The target is an ANTAR domain-containing protein, and the sequence used here may represent a single domain of it. The site is a largely helical surface with adjoining loops, and the binder is a nanobody (VHH).

Target sequence: MEQLRQALASRPVIDQARGILMATYGCTSDEAWHILREASQLSNTKLRTVAESVTASAAAEATPPPREVRTALSRALARHSAR

Starting nanobody sequence: QVQLQESGGGLVQAGGSLRLSCTTSGFTLSLATMSWFRQAPGEEREFVGEIDNLGETTRYADSVKGRFTISRDNAKNTFYLQMNSLKTEDTAVYYCARLVYMRRRGPGLGRYDPWGQGTQVTVSS

In silico complex, binder last:
Amino acid sequence: MEQLRQALASRPVIDQARGILMATYGCTSDEAWHILREASQLSNTKLRTVAESVTASAAAEATPPPREVRTALSRALARHSAR
Amino acid sequence: QVQLQESGGGLVQAGGSLRLSCTTSGFTLSLATMSWFRQAPGEEREFVGEIDNLGETTRYADSVKGRFTISRDNAKNTFYLQMNSLKTEDTAVYYCARLVYMRRRGPGLGRYDPWGQGTQVTVSS
Repeated sequence: MEQLRQALASRPVIDQARGILMATYGCTSDEAWHILREASQLSNTKLRTVAESVTASAAAEATPPPREVRTALSRALARHSAR
Repeated sequence: QVQLQESGGGLVQAGGSLRLSCTTSGFTLSLATMSWFRQAPGEEREFVGEIDNLGETTRYADSVKGRFTISRDNAKNTFYLQMNSLKTEDTAVYYCARLVYMRRRGPGLGRYDPWGQGTQVTVSS
């Protein structure tokens, strides 16, 4: 019960990261999903971990994502925007 | 509600310095690409410089390179333009703007939204 309660009490970090990207880049929810997935692929980092770093960047401390994740996000944004 | 607000403009003598600030809200500054533009009377709005979402790469127009420096303070949600060795030609309204990336767009890639209201910089000889 405790594991289920913890999962239900925690907001899905991927959905939070999508919202942060939508607000920051002016993209749709579907576009935010594809940007996160491509950033995960380009950085060879699990999608949940990428989303966690994006969410941490919106916190009061404004901790930036790791450099590899930032680079992957930047490349994913550029490729997505060029289409 | 994404908002940008410029401040720090004013009157300064040629050779002087000013620092412009752009206070942001409603988005994550540490993930954004932010730019400064300026517009002199009777001219089109001109790119001044930008800082990418890595926070380590800046790009500047040739007319300001070496004199202007862009930085950001992500904890304060504030984006800066340090202007040194000012010239009368630098007289303009200065705007900060957030780069918006849009998928599958024709003309309009590299669109900026929102824009700040602008702050006047006047350089006297």

Every structure and binding outcome described here comes from computational prediction rather than measurement. Residues are numbered sequentially along each chain, not by an antibody scheme. Each trial modifies the best design so far, called the parent sequence, and is compared with it.

## Trial 1: L54Y and Y101N

With L54Y in CDR2 and Y101N in CDR3, predicted binding suffers. In the parent sequence, binder L54 rests against target R70, and binder Y101 against target L77 and S81. The variant cannot be placed reliably on the target, so its contacts offer no explanation. Neither substitution is kept.

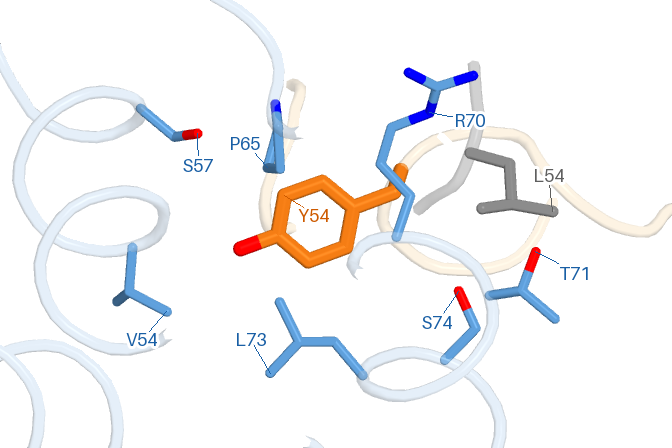
L54Y is shown near target R70, L73 and S74, with the old side chain in gray, the new one in orange and target residues in blue. Each close-up shows one of several predicted models, with close polar atoms joined by dashes; the discussion ignores those that don't recur across predictions.

## Trial 2: R104N

For the R104N variant, the computed affinity holds steady. This CDR3 arginine lies against target R83, whereas asparagine finds no lasting partner, which suggests that the contact contributes little. The parent sequence is retained.

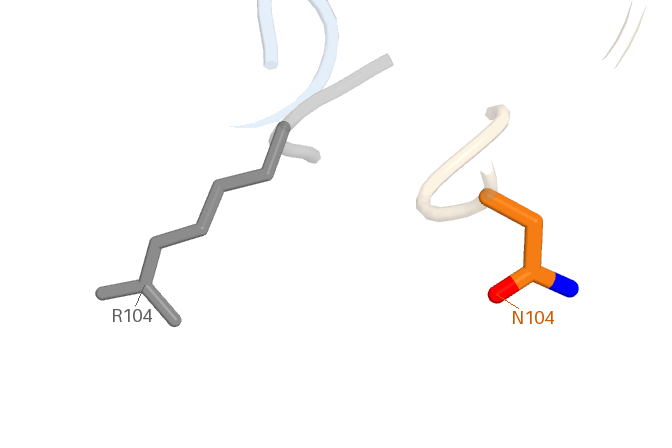
R104N is shown with the old binder laid onto the new pose and no target residue close enough to draw.

## Trial 3: T28P and G55E

If the binder undergoes T28P and G55E, its complex with the target is expected to form far more readily. In CDR1, T28 contacts target S57 and makes a backbone hydrogen bond to target T24. Proline gives up that bond but fits its nonpolar ring against target I20, S57 and A58. In CDR2, where glycine has no stable contact, E55 meets target S74 and hydrogen-bonds to it.

Binder S30, L54 and E56 also gain packing against target P64, L73 and R70, respectively, while binder R98 loses its packing against target T24. Both loops appear to seat more closely, but the two substitutions are not tested apart here. Both enter the parent sequence.

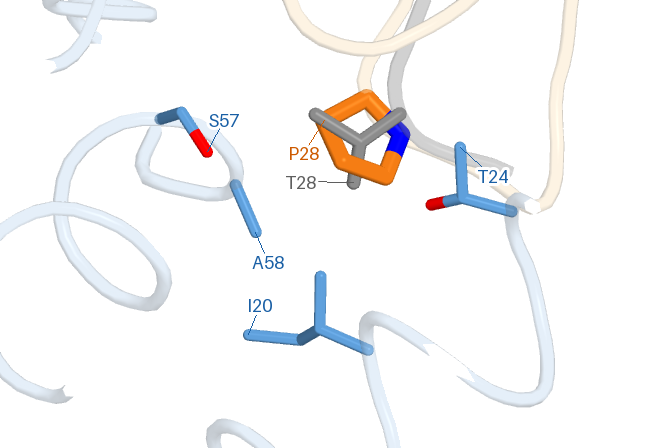
T28P is shown with target I20, T24, S57 and A58.

## Trial 4: L54S

In the case of L54S, modelled binding suffers severely. The CDR2 leucine lies across target R70, L73 and S74 and makes a backbone hydrogen bond to that arginine. The small, polar serine only grazes this helix, so lost nonpolar packing is a likely cause. Binder D52 and N53 pick up contacts with target S74, but binder E55 loses its hydrogen bond there, and CDR1 loses some packing as well. Leucine stays.

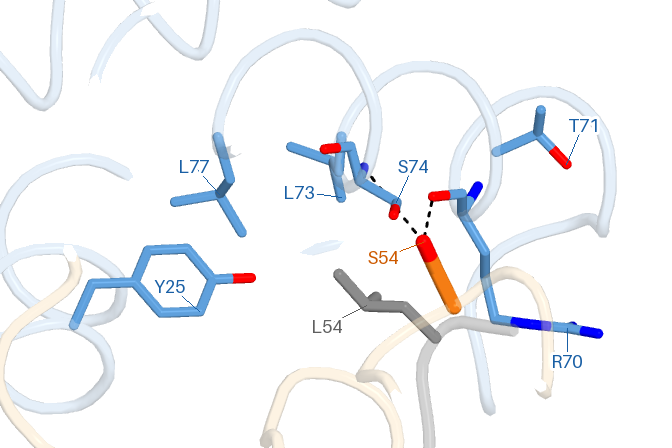
L54S is shown with target R70, T71, L73 and S74.

## Trial 5: L31F and Y101H

For the variant carrying L31F and Y101H, the predicted affinity declines sharply. In CDR1, phenylalanine keeps the leucine's contacts with target Y25, S57 and P65 and adds target I20, T24, V54 and A58. Its binder neighbors F27, P28 and S30 each lose a packing contact, although the serine gains a hydrogen bond to the backbone of target S57. In CDR3, H101 remains against target Y25 and L77 and adds a backbone hydrogen bond to the former, but leaves target S81.

The larger residue may crowd CDR1, though the effects of the two substitutions cannot be separated. Both are dropped.

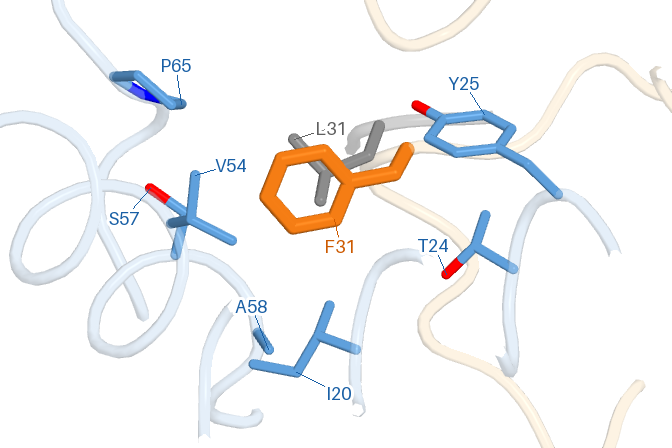
L31F is shown with target I20, T24, Y25, V54, S57, A58 and P65.

## Trial 6: L54F

If the binder takes on L54F, the complex is predicted to form far less readily. Phenylalanine preserves the leucine's contacts and extends to target Y25 and L77, but binder E55 parts from target S74. The ring may be too bulky for CDR2 to settle against the helix, despite touching more of the target. The substitution is not kept.

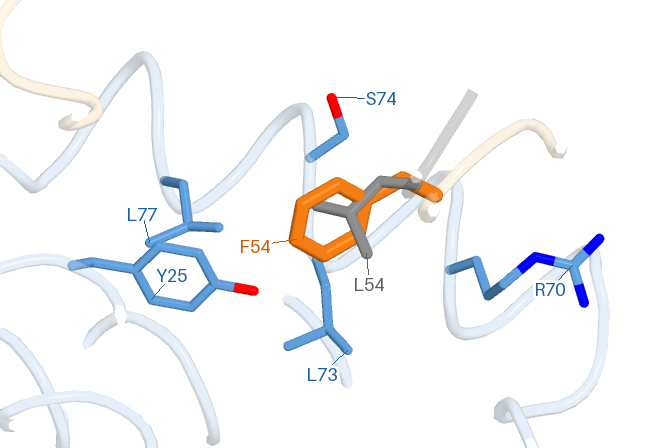
L54F is shown with target Y25, R70, L73, S74 and L77.

## Trial 7: M102F

With M102F, predicted binding improves. The CDR3 methionine merely brushes target S81. Phenylalanine lodges among target Y25, G26, C27, E31, I35, L77, H80 and S81, where a loop and neighboring helices meet. A rigid, hydrophobic ring probably fills a recess that the flexible methionine leaves unused. M102F joins the parent sequence.

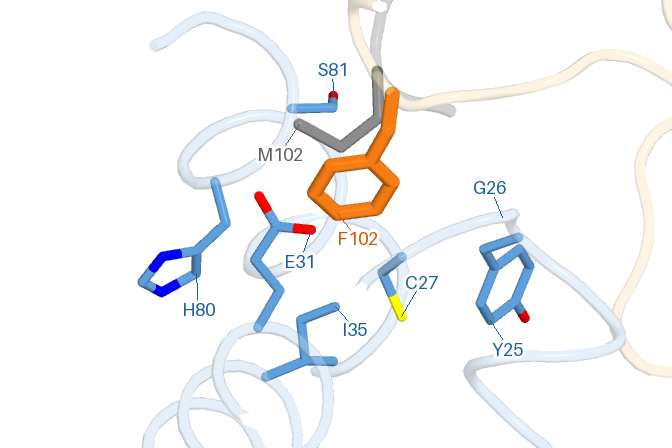
M102F is shown with target Y25, G26, C27, E31, I35, H80 and S81.

## Trial 8: F102H

For the F102H variant, the modelled affinity declines. Histidine keeps only a faint contact with target S81, while binder Y101 takes over part of the vacated surface at target C27, E31 and I35. Aromatic character alone seems insufficient, plausibly because histidine is smaller and more polar. Phenylalanine is retained.

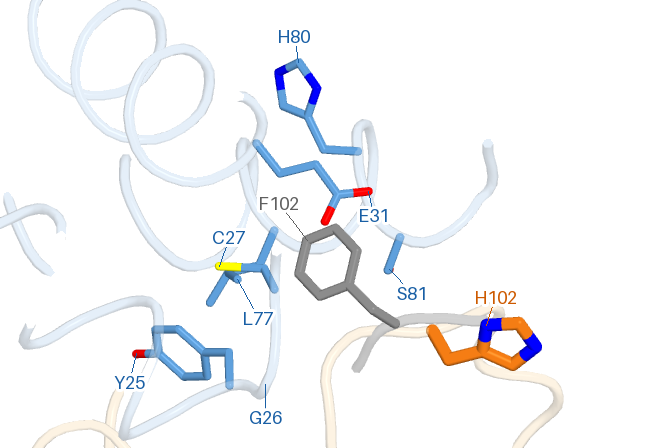
F102H is shown with target Y25, C27, E31, L77, H80 and S81.

## Trial 9: R103Q

After R103Q, the complex is expected to form about as readily as before. This CDR3 arginine makes a salt bridge with target E31 in the starting design, but has no stable partner in the current parent sequence. Glutamine only skims target G26, so little appears to be lost or gained. It is not adopted.

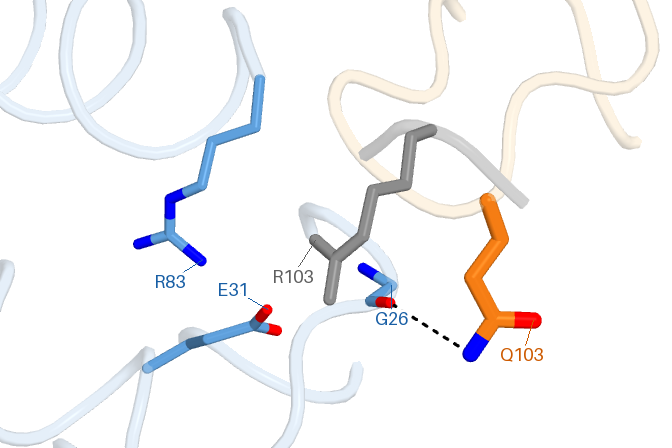
R103Q is shown with target G26, E31 and R83.

## Trial 10: R98L and R103Q

When R98L and R103Q are combined in CDR3, computed binding is essentially unaffected. Binder R98 hydrogen-bonds to the backbone of target A23, which a leucine side chain cannot do, and the leucine scarcely reaches target T24. Binder position 103 has no persistent contact before or after. The hydrogen bond seems dispensable here, and the parent sequence stands.

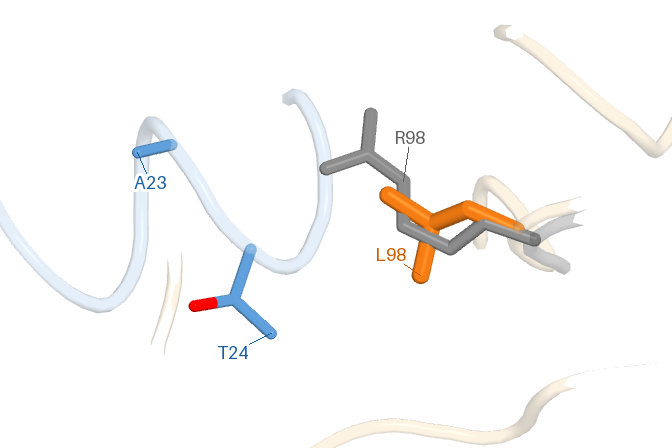
R98L is shown with target A23 and T24.

## Trial 11: N53F

For the N53F variant, the predicted affinity falls steeply. The CDR2 asparagine lightly touches target R70, whereas phenylalanine covers target R70, L73, S74 and L77. Meanwhile binder L54 loses target L73, and binder E55 loses target S74. The ring appears to compete with its neighbors for the same helical surface, and it is not kept.

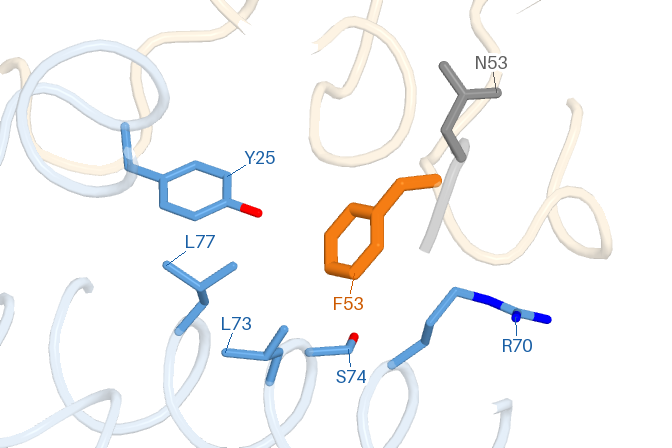
N53F is shown with target Y25, R70, L73, S74 and L77.

## Trial 12: R103N

If the binder undergoes R103N, the modelled complex forms about as readily. Neither residue engages the target consistently, in keeping with the tolerance for glutamine at this CDR3 position. Binder R104 gains a salt bridge with target E31, without evident benefit. The parent sequence is unchanged.

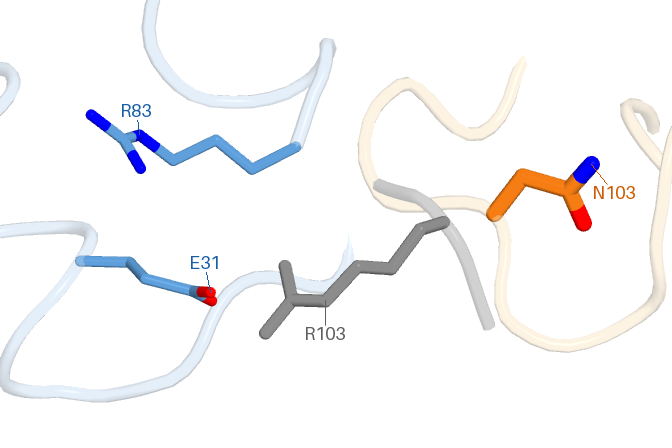
R103N is shown with target E31 and R83.

## Trial 13: Y101N

With Y101N alone, predicted binding is largely unaffected. Asparagine maintains this CDR3 position's packing against target Y25 and L77 and adds a backbone-to-backbone hydrogen bond with the former. Binder E56 also gains a salt bridge with target R67. This tolerance points to L54Y as the likelier liability in trial 1, although the parent sequence differs between the trials. Y101N is not carried forward.

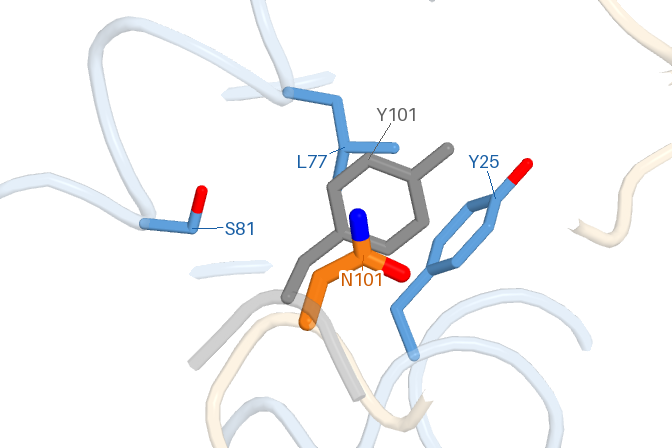
Y101N is shown with target Y25, L77 and S81.

## Trial 14: E55R

For the E55R variant, the computed affinity stays about level. Arginine reverses the charge at this CDR2 position, loses the hydrogen bond to target S74 and hardly contacts that residue. This suggests, without isolating it, that T28P matters more in trial 3. Loss of the same bond in trials 4, 6 and 11 may therefore be a symptom of a disturbed loop more than a cause of weaker predicted binding. Glutamate stays.

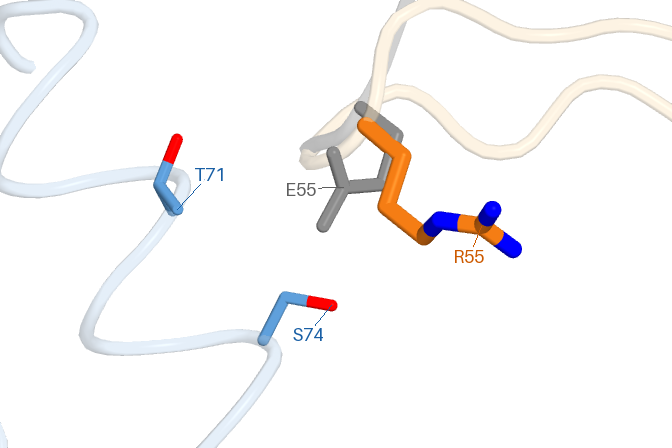
E55R is shown with target T71 and S74.

## Trial 15: F27Y and S30D

If CDR1 receives F27Y and S30D, the complex is predicted to form far less readily. Both before and after, binder position 27 only grazes target T24, and binder position 30 only grazes target S57 and A62. The contacts do not explain the result or single out either substitution. Both are discarded.

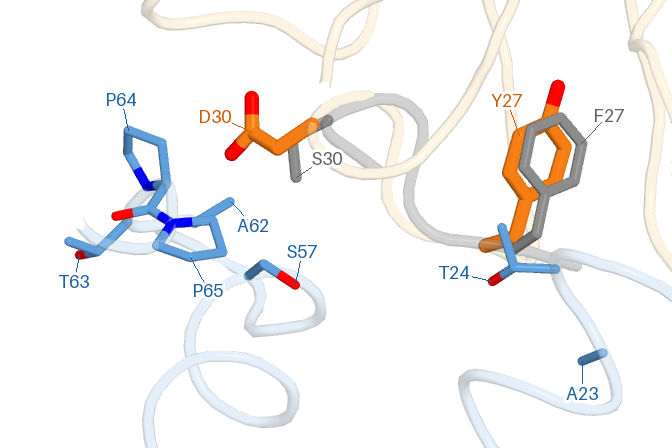
S30D and F27Y are shown with target A23, T24, S57, A62 and P64.

## Trial 16: L54K

In the case of L54K, modelled binding suffers greatly. Lysine loses the CDR2 leucine's close packing and backbone hydrogen bond, leaving marginal contact with target R70, T71 and S74. The nanobody shifts, separating binder L31 from target S57 and binder E55 from target S74. Together with the serine and phenylalanine results, this suggests that the position needs both moderate size and nonpolar character. Leucine is retained.

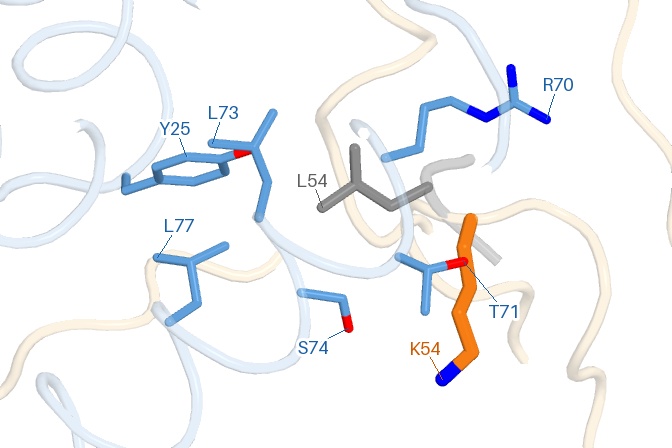
L54K is shown with target R70, T71, L73 and S74.

## Final design and preferences of the site

The best design comes from trial 7 and carries T28P, G55E and M102F. It is predicted to bind far better than the starting design, and its interface is modelled with confidence.

Final nanobody sequence: QVQLQESGGGLVQAGGSLRLSCTTSGFPLSLATMSWFRQAPGEEREFVGEIDNLEETTRYADSVKGRFTISRDNAKNTFYLQMNSLKTEDTAVYYCARLVYFRRRGPGLGRYDPWGQGTQVTVSS

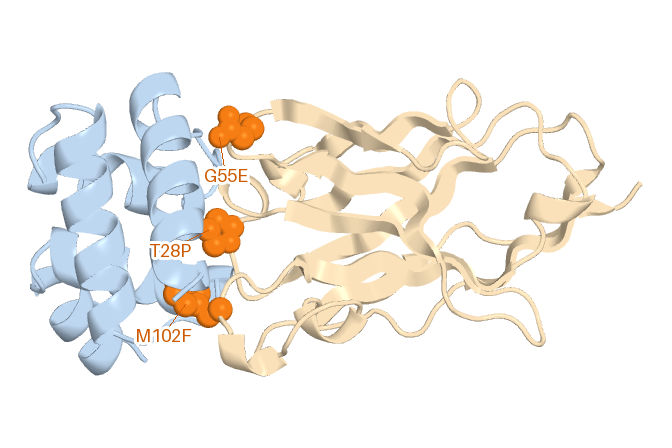
The whole final complex is shown with the target in pale blue, the binder in pale orange and the side chains that differ from the start as orange spheres.

The predictions favor well-fitted nonpolar side chains in all three binder loops. In CDR1, these are a compact P28 against target I20, S57 and A58, and L31 against target S57 and P65, although neither position is varied alone. In CDR2, the preference is for a medium-sized aliphatic L54 across target R70, L73 and S74. In CDR3, it is for the hydrophobic ring of F102 among target Y25, I35, L77 and H80.

Binder E56 adds a salt bridge to target R70, whose importance is untested. Binder positions 55, 98, 103 and 104 tolerate the substitutions tried, and position 101 accepts asparagine. The predictions disfavor small polar, charged or aromatic residues at binder position 54, phenylalanine at 53 and histidine at 102, as well as the pairs L31F with Y101H and F27Y with S30D. Overall, they favor added bulk where it fills unused space without displacing neighboring binder residues.